# Minibinder against the Sporomusaceae anti-sigma F factor antagonist

Target, anti-sigma F factor antagonist: MKISTHVRKEYLVIRAEGEFDVHAADEFKQTVDNALETCGARNLALSFKGVTFIDSSGVGAILSRYKRVQQLGGEVVVMNLQPQVARVLELSGLFRLLKVYQSEKQAFEGA

Starting binder: SKDLKILKEKRELLKQFEKQFPEKFKVLKEIAKEVVDEFGDLSIDELEEKAEELIEKKEEAKKQYDEDFDSILYVILNNFSFEYEVKKKLKNN

Co-folded model of the target and the binder:
């Protein structure tokens, strides 16, 4: 999985491409943790346009970062979910915890 | 029937967590079942609090506590709470 980061409107934006599985989970966690430490943003935005697959390891990684961001007083949003990925997050109960947007424009221009 | 399809899909996802985290899943499944059996009418947030109280009393659960443990607990409770609600609907119909 390829991961890039940038800051927008007090969000650390994570853009990811590929399969979010056991091989990607630790890299995702470490990337988020390192970027949050250096950028000063409290909030996390997950832009998953290129994410084609997610399993239990990926769901777990999102949940653990959600709980960490919550402890810092921030929120987590997700955007650009492919239908098969959105279904996994929905079944896992993550849509109760995360705000879901169709695009970065929707997420950042509606706030 | 729509609820039963969703329940089946949630159970299939839960099997992935069992395969990936077999020892944590075994412990958390017991805790989640106990909590939902006693407190099933409570919200998932309240169920999570009850489960955390029970974890503090169980030596094996305390030994395994980490962020994966917490995440797996949430997914299991989400499943068992949904199952409880579906069964409750069927009894009322």
């Amino acid at each position: 999985m390829k991961i890039s980061t940038h800051v927008r409107k007090e969000y650390l934006v994570i853009r990811a491409e590929g399969e979010f599985d056991v091989h990607a989970a630790d890299e995702f966690k470490q990337t988020v943790d390192n970027a949050l430490e250096t950028c000063g943003a409290r909030n996390l935005a997950l832009s998953f346009k290129g994410v084609t697959f997610i399993d239990s390891s990926g769901v777990g990684a999102i949940l653990s970062r959600y709980k960490r961001v919550q402890q810092l007083g921030g929120e987590v949003v997700v955007m650009n979910l492919q239908p098969q990925v959105a279904r996994v997050l929905e079944l896992s109960g993550l849509f109760r915890l995360l705000k879901v947007y169709q695009s970065e424009k929707q997420a950042f221009e509606g706030a | 029937s729509k609820d039963l399809k969703i329940l089946k899909e949630k159970r299939e996802l839960l099997k992935q967590f069992e395969k990936q985290f077999p020892e944590k899943f075994k412990v958390l499944k017991e805790i989640a079942k106990e909590v939902v059996d006693e407190f099933g009418d409570l919200s998932i947030d309240e169920l999570e609090e009850k489960a955390e109280e029970l974890i503090e009393k169980k030596e094996e659960a305390k030994k395994q506590y980490d962020e994966d443990f917490d995440s797996i607990l949430y997914v299991i409770l989400n499943n068992f709470s949904f199952e409880y609600e579906v069964k409750k609907k069927l009894k009322n119909n």

No measured binding data stand behind this page; the structures and the effects of every replacement are computed predictions.

## The basic residues K29, R65 and K67

Round 1 makes two replacements in the binder. E48→F on helix 3 removes an acid that forms a salt bridge with the target's K67. D68→E on helix 5 lengthens an acid that pairs with the target's K29. Once both are made, the interaction with the target is predicted to be undermined, so the running best stays as it is. F48 has only marginal contact with K67, and E68 holds nothing steadily. The likely reason is lost charge pairing with two lysines: phenylalanine has no charge, and the longer acid does not recover the K29 contact.

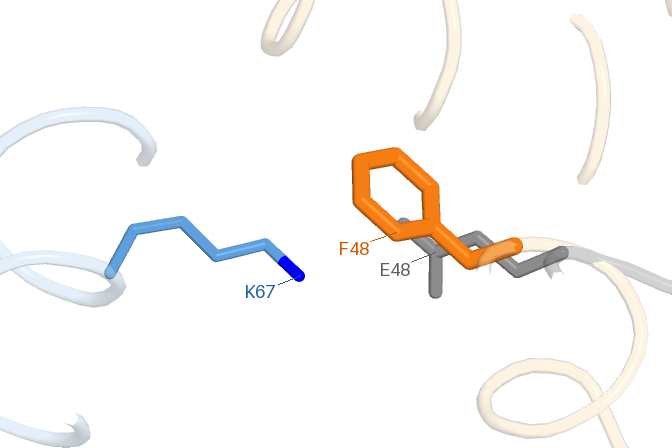
Binder E48→F near target K67, with the old side chain in gray, the new one in orange and the target in blue. Only one of the repeated predictions is pictured each time, with dashes for its possible hydrogen bonds; the text goes by what most predictions agree on, which may be fewer bonds.

Round 2 starts from the same design. Q20→I on helix 1 changes a residue with slight contact to the target's V22, S56 and S57. E67→L on helix 5 changes one that packs against S64 and forms a salt bridge with R65. The double mutant classifies as affinity-reducing, by prediction, and is not carried forward. I20 now packs on S57, and L67 lies against S64, K67 and R68. More packing does not help here; the missing negative charge beside R65 may be part of the cost, though the two replacements are not separated.

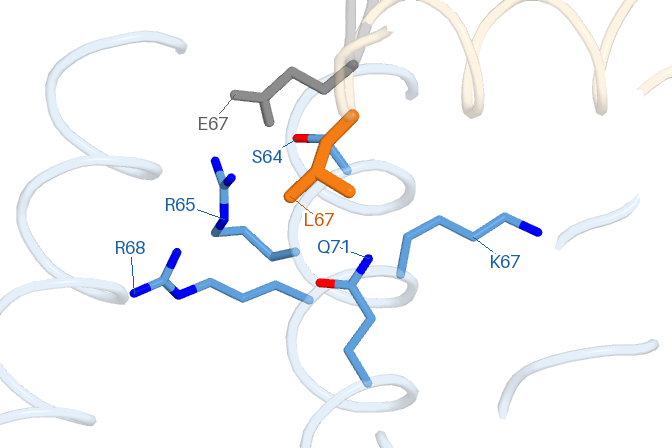
Binder E67→L, drawn with target residues S64, R65, K67, R68 and Q71.

## Helix 1 along S56 and L91

Round 3 combines I6→V, F17→I, Q20→F and N78→Q. In the running best, I6 lightly touches the target's R87 and L91, F17 packs on S56 and V59, Q20 makes slight contact near S56, and the side chain of N78, on helix 5, hydrogen-bonds to the backbone of L91. With all four in place, predicted affinity for the target goes down, and the running best is kept. I17 retains only a light touch on S56, F20 packs on D55, and Q78 loses the L91 hydrogen bond. The smaller side chain at 17 probably fills less space than phenylalanine, but the blame cannot be divided among the four.

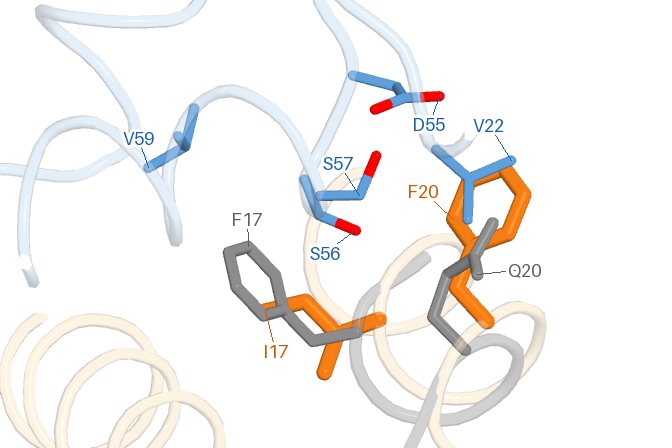
Binder F17→I and Q20→F beside target residues V22, D55, S56, S57 and V59.

Round 4 pairs L13→Q with N78→D. L13 packs on the target's L91 and S92; N78 makes its hydrogen bond to the L91 backbone. Following these replacements, the target is predicted to be bound about as well as by the running best, which therefore stays. Q13 still packs on L91. D78 gives up the old hydrogen bond but packs on G93 and forms a salt bridge with R96, while binder D45 loses its own salt bridge with that arginine. One acid taking over from another may explain why little changes overall.

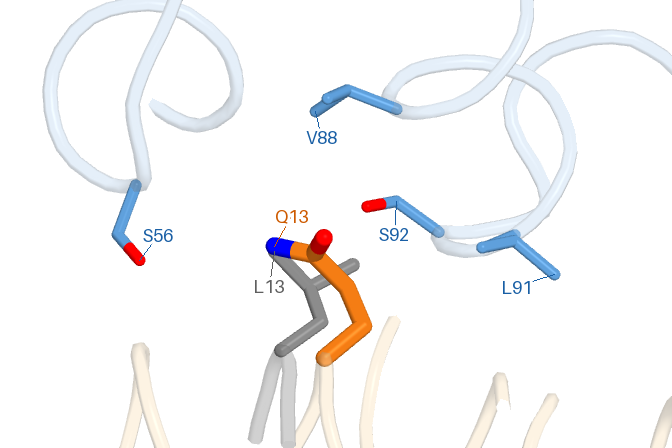
Binder L13→Q with target residues S56, V88, L91 and S92.

## Helix 5, from K29 to G93

Round 5 makes four replacements: Q16→N, E67→R, D68→N and N78→L. The side chains of Q16 and N78 hydrogen-bond to the target's S56 and L91 backbones, E67 pairs with R65 and packs on S64, and D68 pairs with K29. Once these are made, the interaction is predicted to be badly undermined, and the set is dropped. The model gives no dependable placement for this variant, so its new contacts cannot be read. Putting a positive charge at 67, next to the target's own basic residues, is a plausible contributor.

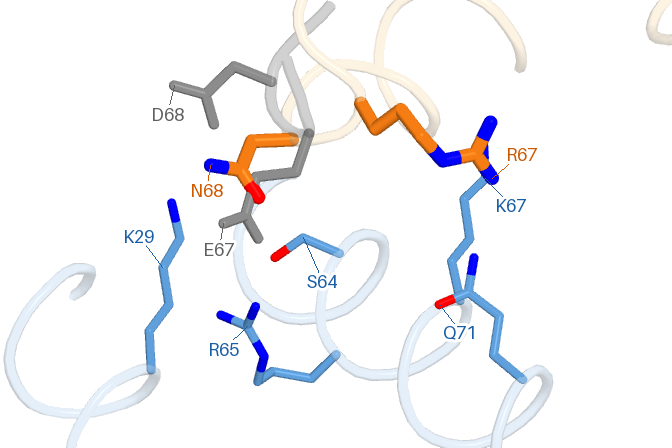
Binder E67→R and D68→N laid onto the earlier design's pose, near target residues K29, S64, R65, K67 and Q71.

Round 6 keeps to two positions, D68→N and N78→Q, which again alter the K29 salt bridge and the hydrogen bond to the L91 backbone. The predicted classification is affinity-reducing, and the running best stands. N68 still hydrogen-bonds to K29, and E67 adds a salt bridge to the same lysine. Q78, one carbon longer than asparagine, packs on G93 without the L91 hydrogen bond. That lost bond is a reasonable suspect, but the neutral residue at 68 may matter too.

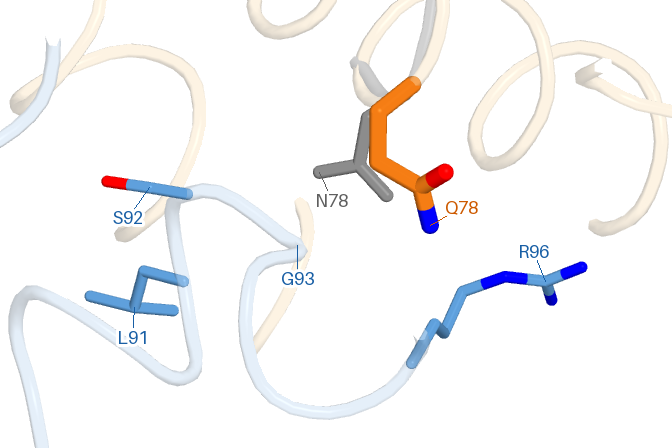
Binder N78→Q with target residues L91, S92, G93 and R96.

Round 7 brings in E9→P, D45→S, E67→P and N78→I. E9 forms a salt bridge with the target's R87 and packs on L91, D45 pairs with R96, E67 pairs with R65 and packs on S64, and N78 bonds to the L91 backbone. Under this set, predicted affinity goes down sharply, and nothing is carried forward. No trustworthy interface is modelled. Both prolines fall within helices, which proline tends to disrupt, and three acids disappear at once; either could account for the drop.

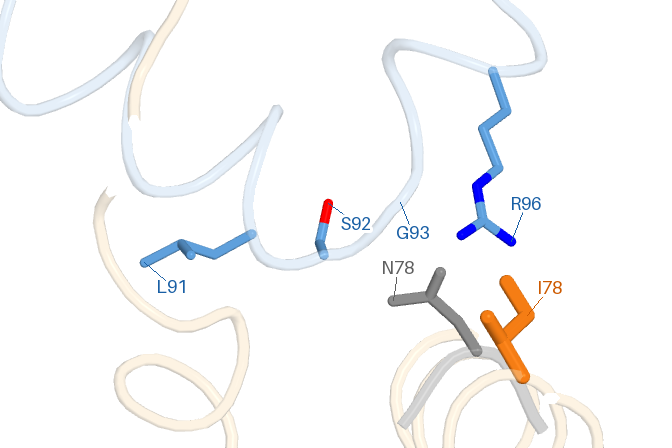
Binder N78→I with target residues L91, S92, G93 and R96.

Round 8 joins Q16→M to Y74→L. Q16 hydrogen-bonds to the S56 backbone. Y74 packs on the target's L63, G93 and L97 and hydrogen-bonds to both the G93 backbone and R96. Following the two replacements, the target is predicted to be bound far worse than by the running best, which remains. M16 packs on D55 and S56, but L74 keeps only faint contacts with L63, K67 and R96. Leucine has neither the aromatic ring nor the hydroxyl of tyrosine, which probably matters.

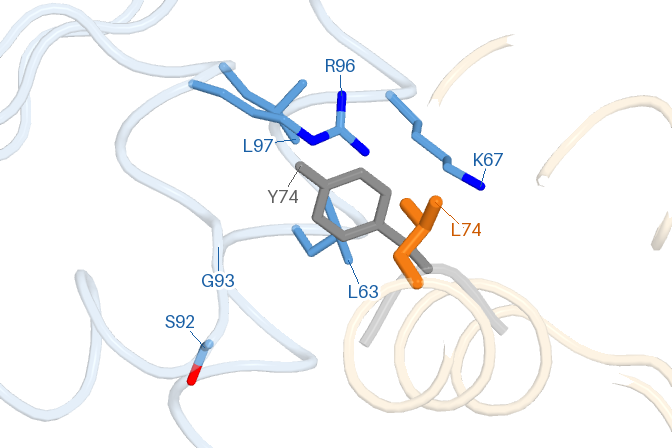
Binder Y74→L among target residues L63, K67, S92, G93, R96 and L97.

Round 9 changes neighbors: D70→I and S71→D. D70 packs on the target's K67 and binds it through a salt bridge and a backbone hydrogen bond; S71 packs on L63. Once both are made, the interaction is predicted to be severely undermined, and the running best is unchanged. I70 still packs on K67. D71 takes up a salt bridge with K67, packs on L63 and S64, and hydrogen-bonds to the S64 backbone. These contacts look ample, so they do not explain the size of the loss.

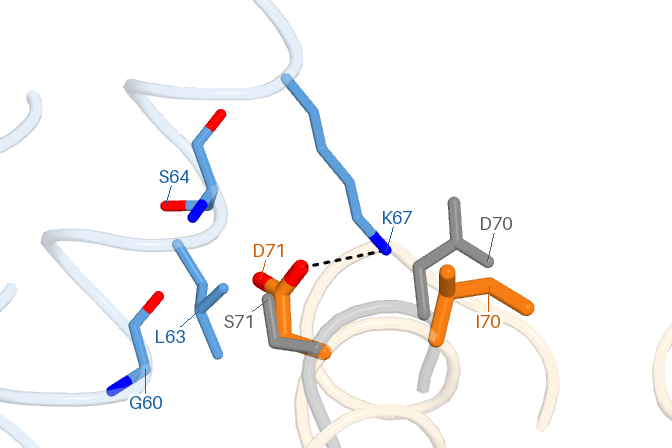
Binder D70→I and S71→D with target residues G60, L63, S64 and K67.

## Around D55 and S56

Round 10 returns to Q16→M, now with F21→W. Q16 hydrogen-bonds to the S56 backbone; F21, in a loop, has no steady contact with the target. The double mutant is predicted to be affinity-enhancing and becomes the running best. M16 packs on D55 and its backbone hydrogen-bonds to S56, while W21 packs on S56. The larger aromatic ring plausibly reaches a surface that phenylalanine does not. Because M16 is also present in round 8, the heavy loss there points toward Y74→L.

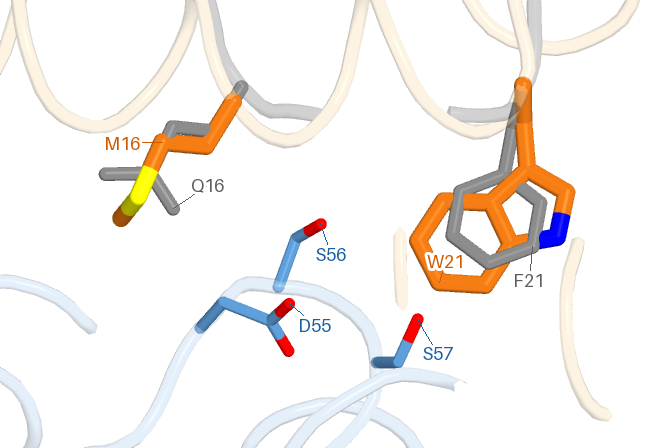
Binder Q16→M and F21→W beside target residues D55, S56 and S57.

## Helix 1 and helix 5 together

Round 11 builds on that design with L13→H, I44→Y, E67→N and V75→H. L13 packs on the target's L91 and S92, I44 on R96, and V75 only grazes V59, L63 and S92. E67 now pairs with both K29 and R65 and packs on S64. Under these four, predicted affinity falls steeply, and they are discarded. The modelled interface is too uncertain to interpret. Losing the acid at 67 and placing polar histidines at two hydrophobic positions are possible causes, not separable here.

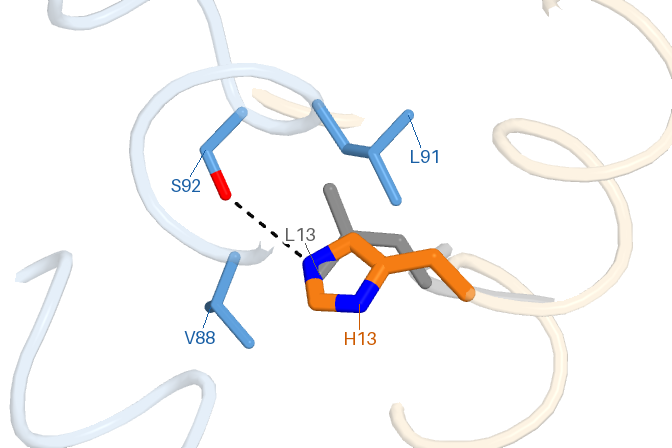
Binder L13→H with target residues V88, L91 and S92.

Round 12 tries K10→Y, L13→M, D70→Y and S71→K. K10 packs on L91 and its side chain hydrogen-bonds to that residue's backbone; L13 packs on L91 and S92; D70 packs on K67 and forms a salt bridge with it; S71 packs on L63. Following this set, the target is predicted to be bound far worse than by the running best, which stays. Again no reliable contacts can be read. K71 adds positive charge near the target's K67 just as D70's negative charge goes, a likely source of repulsion.

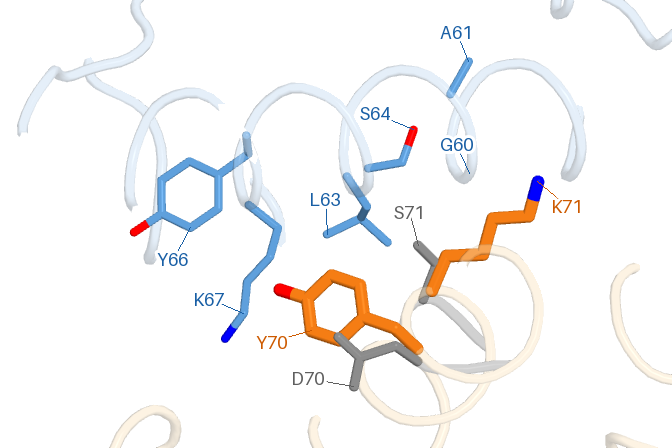
Binder D70→Y and S71→K near target residues G60, A61, L63, S64, Y66 and K67.

Round 13 makes E67→R and V75→I. E67 holds K29 and R65 through salt bridges and packs on S64; V75 has slight contact with V59, L63 and S92. Once these are made, the interaction is predicted to be badly undermined, and neither is kept. R67 has no steady partner, while I75 packs on V59. Like charges facing K29 and R65 offer the simplest explanation, although M16 also loses its contacts with D55 and S56.

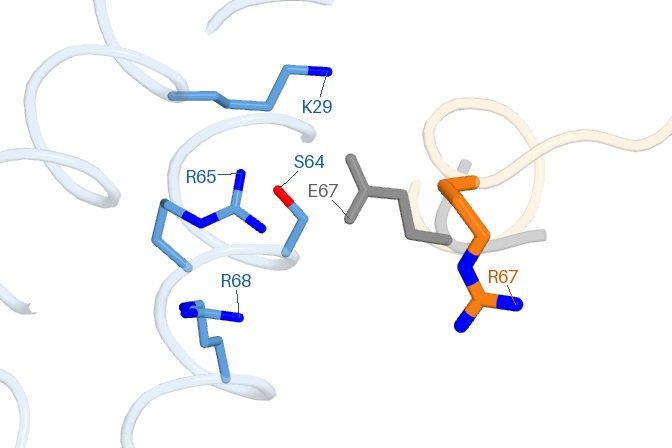
Binder E67→R with target residues K29, S64, R65 and R68.

Round 14 changes E9→R and I44→L. E9 pairs with the target's R87 and packs on L91; I44 packs on R96. The predicted classification is affinity-reducing, so the running best holds. R9 still packs on L91 but sits near R87 with the same charge, and L44 still packs on R96. Repulsion at R87 is the likelier cause.

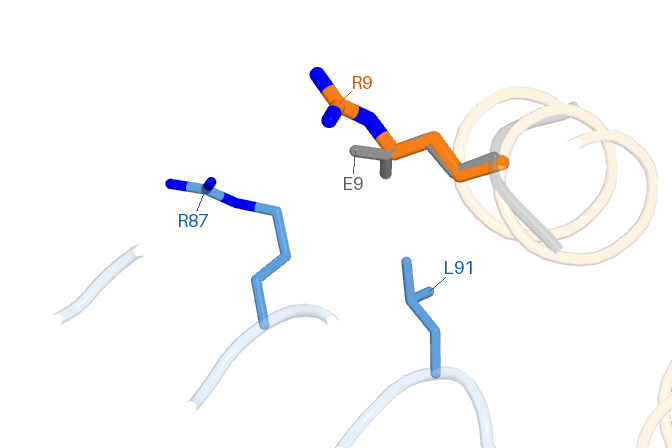
Binder E9→R with target residues R87 and L91.

## Helix 1 at L91 and S92

Round 15 groups L13→V with E12→Q, V27→I and N79→T. Only L13 has steady contact with the target, packing on L91 and S92. Under the four, predicted affinity goes up, and they all join the running best. V13 keeps L91 but releases S92, which V75 now packs against. The other three still touch nothing steadily. The contacts give no clear reason for the gain, and it cannot be assigned to V13 alone.

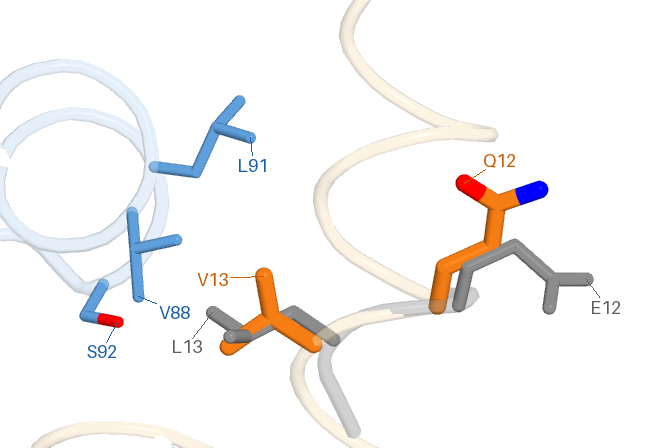
Binder E12→Q and L13→V with target residues V88, L91 and S92.

## Helix 5 once more

Round 16 replaces D45→L, E67→M, D70→F and S71→A. D45 pairs with R96; E67 pairs with K29 and R65 and packs on S64; D70 packs on and pairs with K67; S71 packs on L63, with its side chain hydrogen-bonded to the G60 backbone. Following these, the target is predicted to be bound about as well as by the running best, which is retained. M67 packs on S64, K67 and R68, F70 on L63, Y66 and K67, and A71 on G60 and L63. Binder E52 gains a salt bridge with K67. Added hydrophobic packing may offset the lost charges.

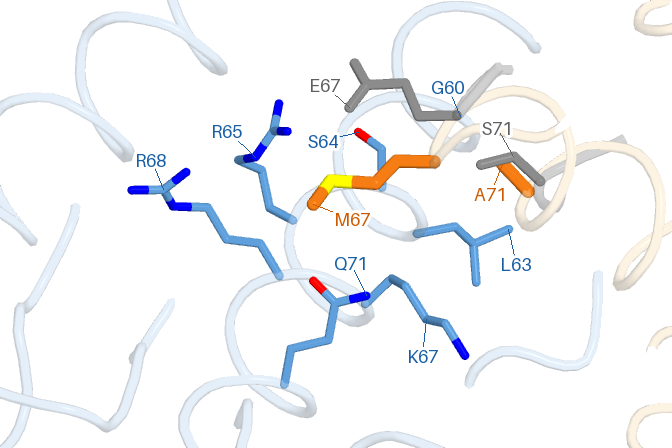
Binder E67→M and S71→A among target residues G60, L63, S64, R65, K67, R68 and Q71.

## Outside the contact surface

Round 17 makes L42→D in a loop and K63→E on helix 4, neither in steady contact with the target. Once both are made, the interaction is predicted to be preserved about as in the running best, which is not replaced. Neither new acid gains a contact, which fits the small effect.

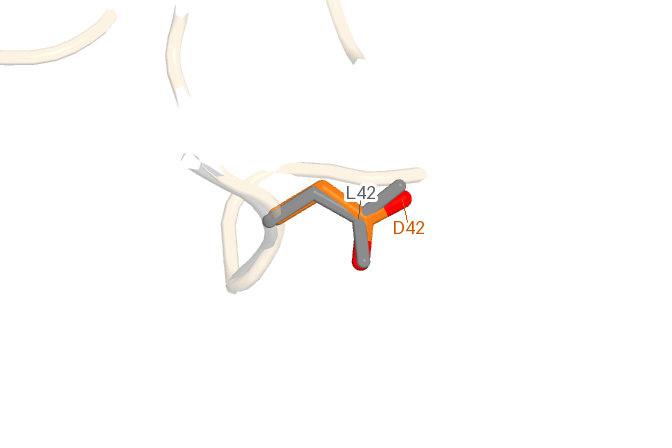
Binder L42→D, with no target residue close enough to be drawn.

## R87, L91 and R96

Round 18 makes E9→L, V13→S, D45→F and N78→H. E9 pairs with R87 and packs on L91, V13 packs on L91, D45 pairs with R96, and N78 hydrogen-bonds to the L91 backbone. The predicted classification is affinity-reducing, and the running best stands. L9 and S13 still pack on L91, F45 finds no steady contact, and H78 packs on G93 and R96. Two salt bridges to arginines are gone, a probable cost, though the four changes are not separated.

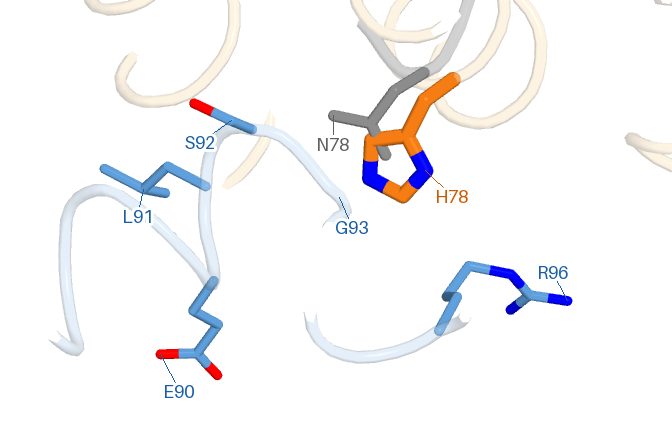
Binder N78→H with target residues E90, L91, S92, G93 and R96.

The overall best is the design from round 15, carrying M16 and W21 from round 10 plus Q12, V13, I27 and T79. It is predicted to bind far better than the starting design.

Final binder: SKDLKILKEKRQVLKMFEKQWPEKFKILKEIAKEVVDEFGDLSIDELEEKAEELIEKKEEAKKQYDEDFDSILYVILNTFSFEYEVKKKLKNN

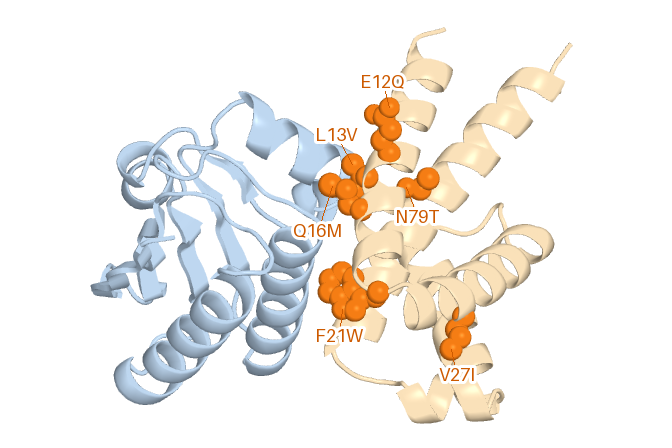
The whole final complex, with the target in pale blue, the binder in pale orange and the side chains that differ from the start as orange spheres.

## What this target wants from a binder

The predictions favor acids facing the target's basic residues: E9 toward R87, D45 toward R96, E67 toward K29 and R65, D68 toward K29, and D70 toward K67. Positive charge is the thing to avoid, since arginine at 9 or 67 appears only in losing sets. Acid is not an absolute rule: the hydrophobic set with L45, M67 and F70 holds level.

Y74 is best left as tyrosine, reaching L63, G93 and L97. At 78, asparagine suits the L91 backbone; aspartate holds level alongside Q13, while glutamine, histidine, leucine and isoleucine all come with losses. S71 tolerates alanine in a mixed set, but aspartate and lysine accompany large drops.

On helix 1, the predictions favor F17 against S56 and V59, and M16 with W21 around D55 and S56, a pair tested only together. V13 against L91 belongs to the best design, yet its own share of the gain is unknown. Proline within the helices at 9 and 67 is best avoided, though it too was tried only in company.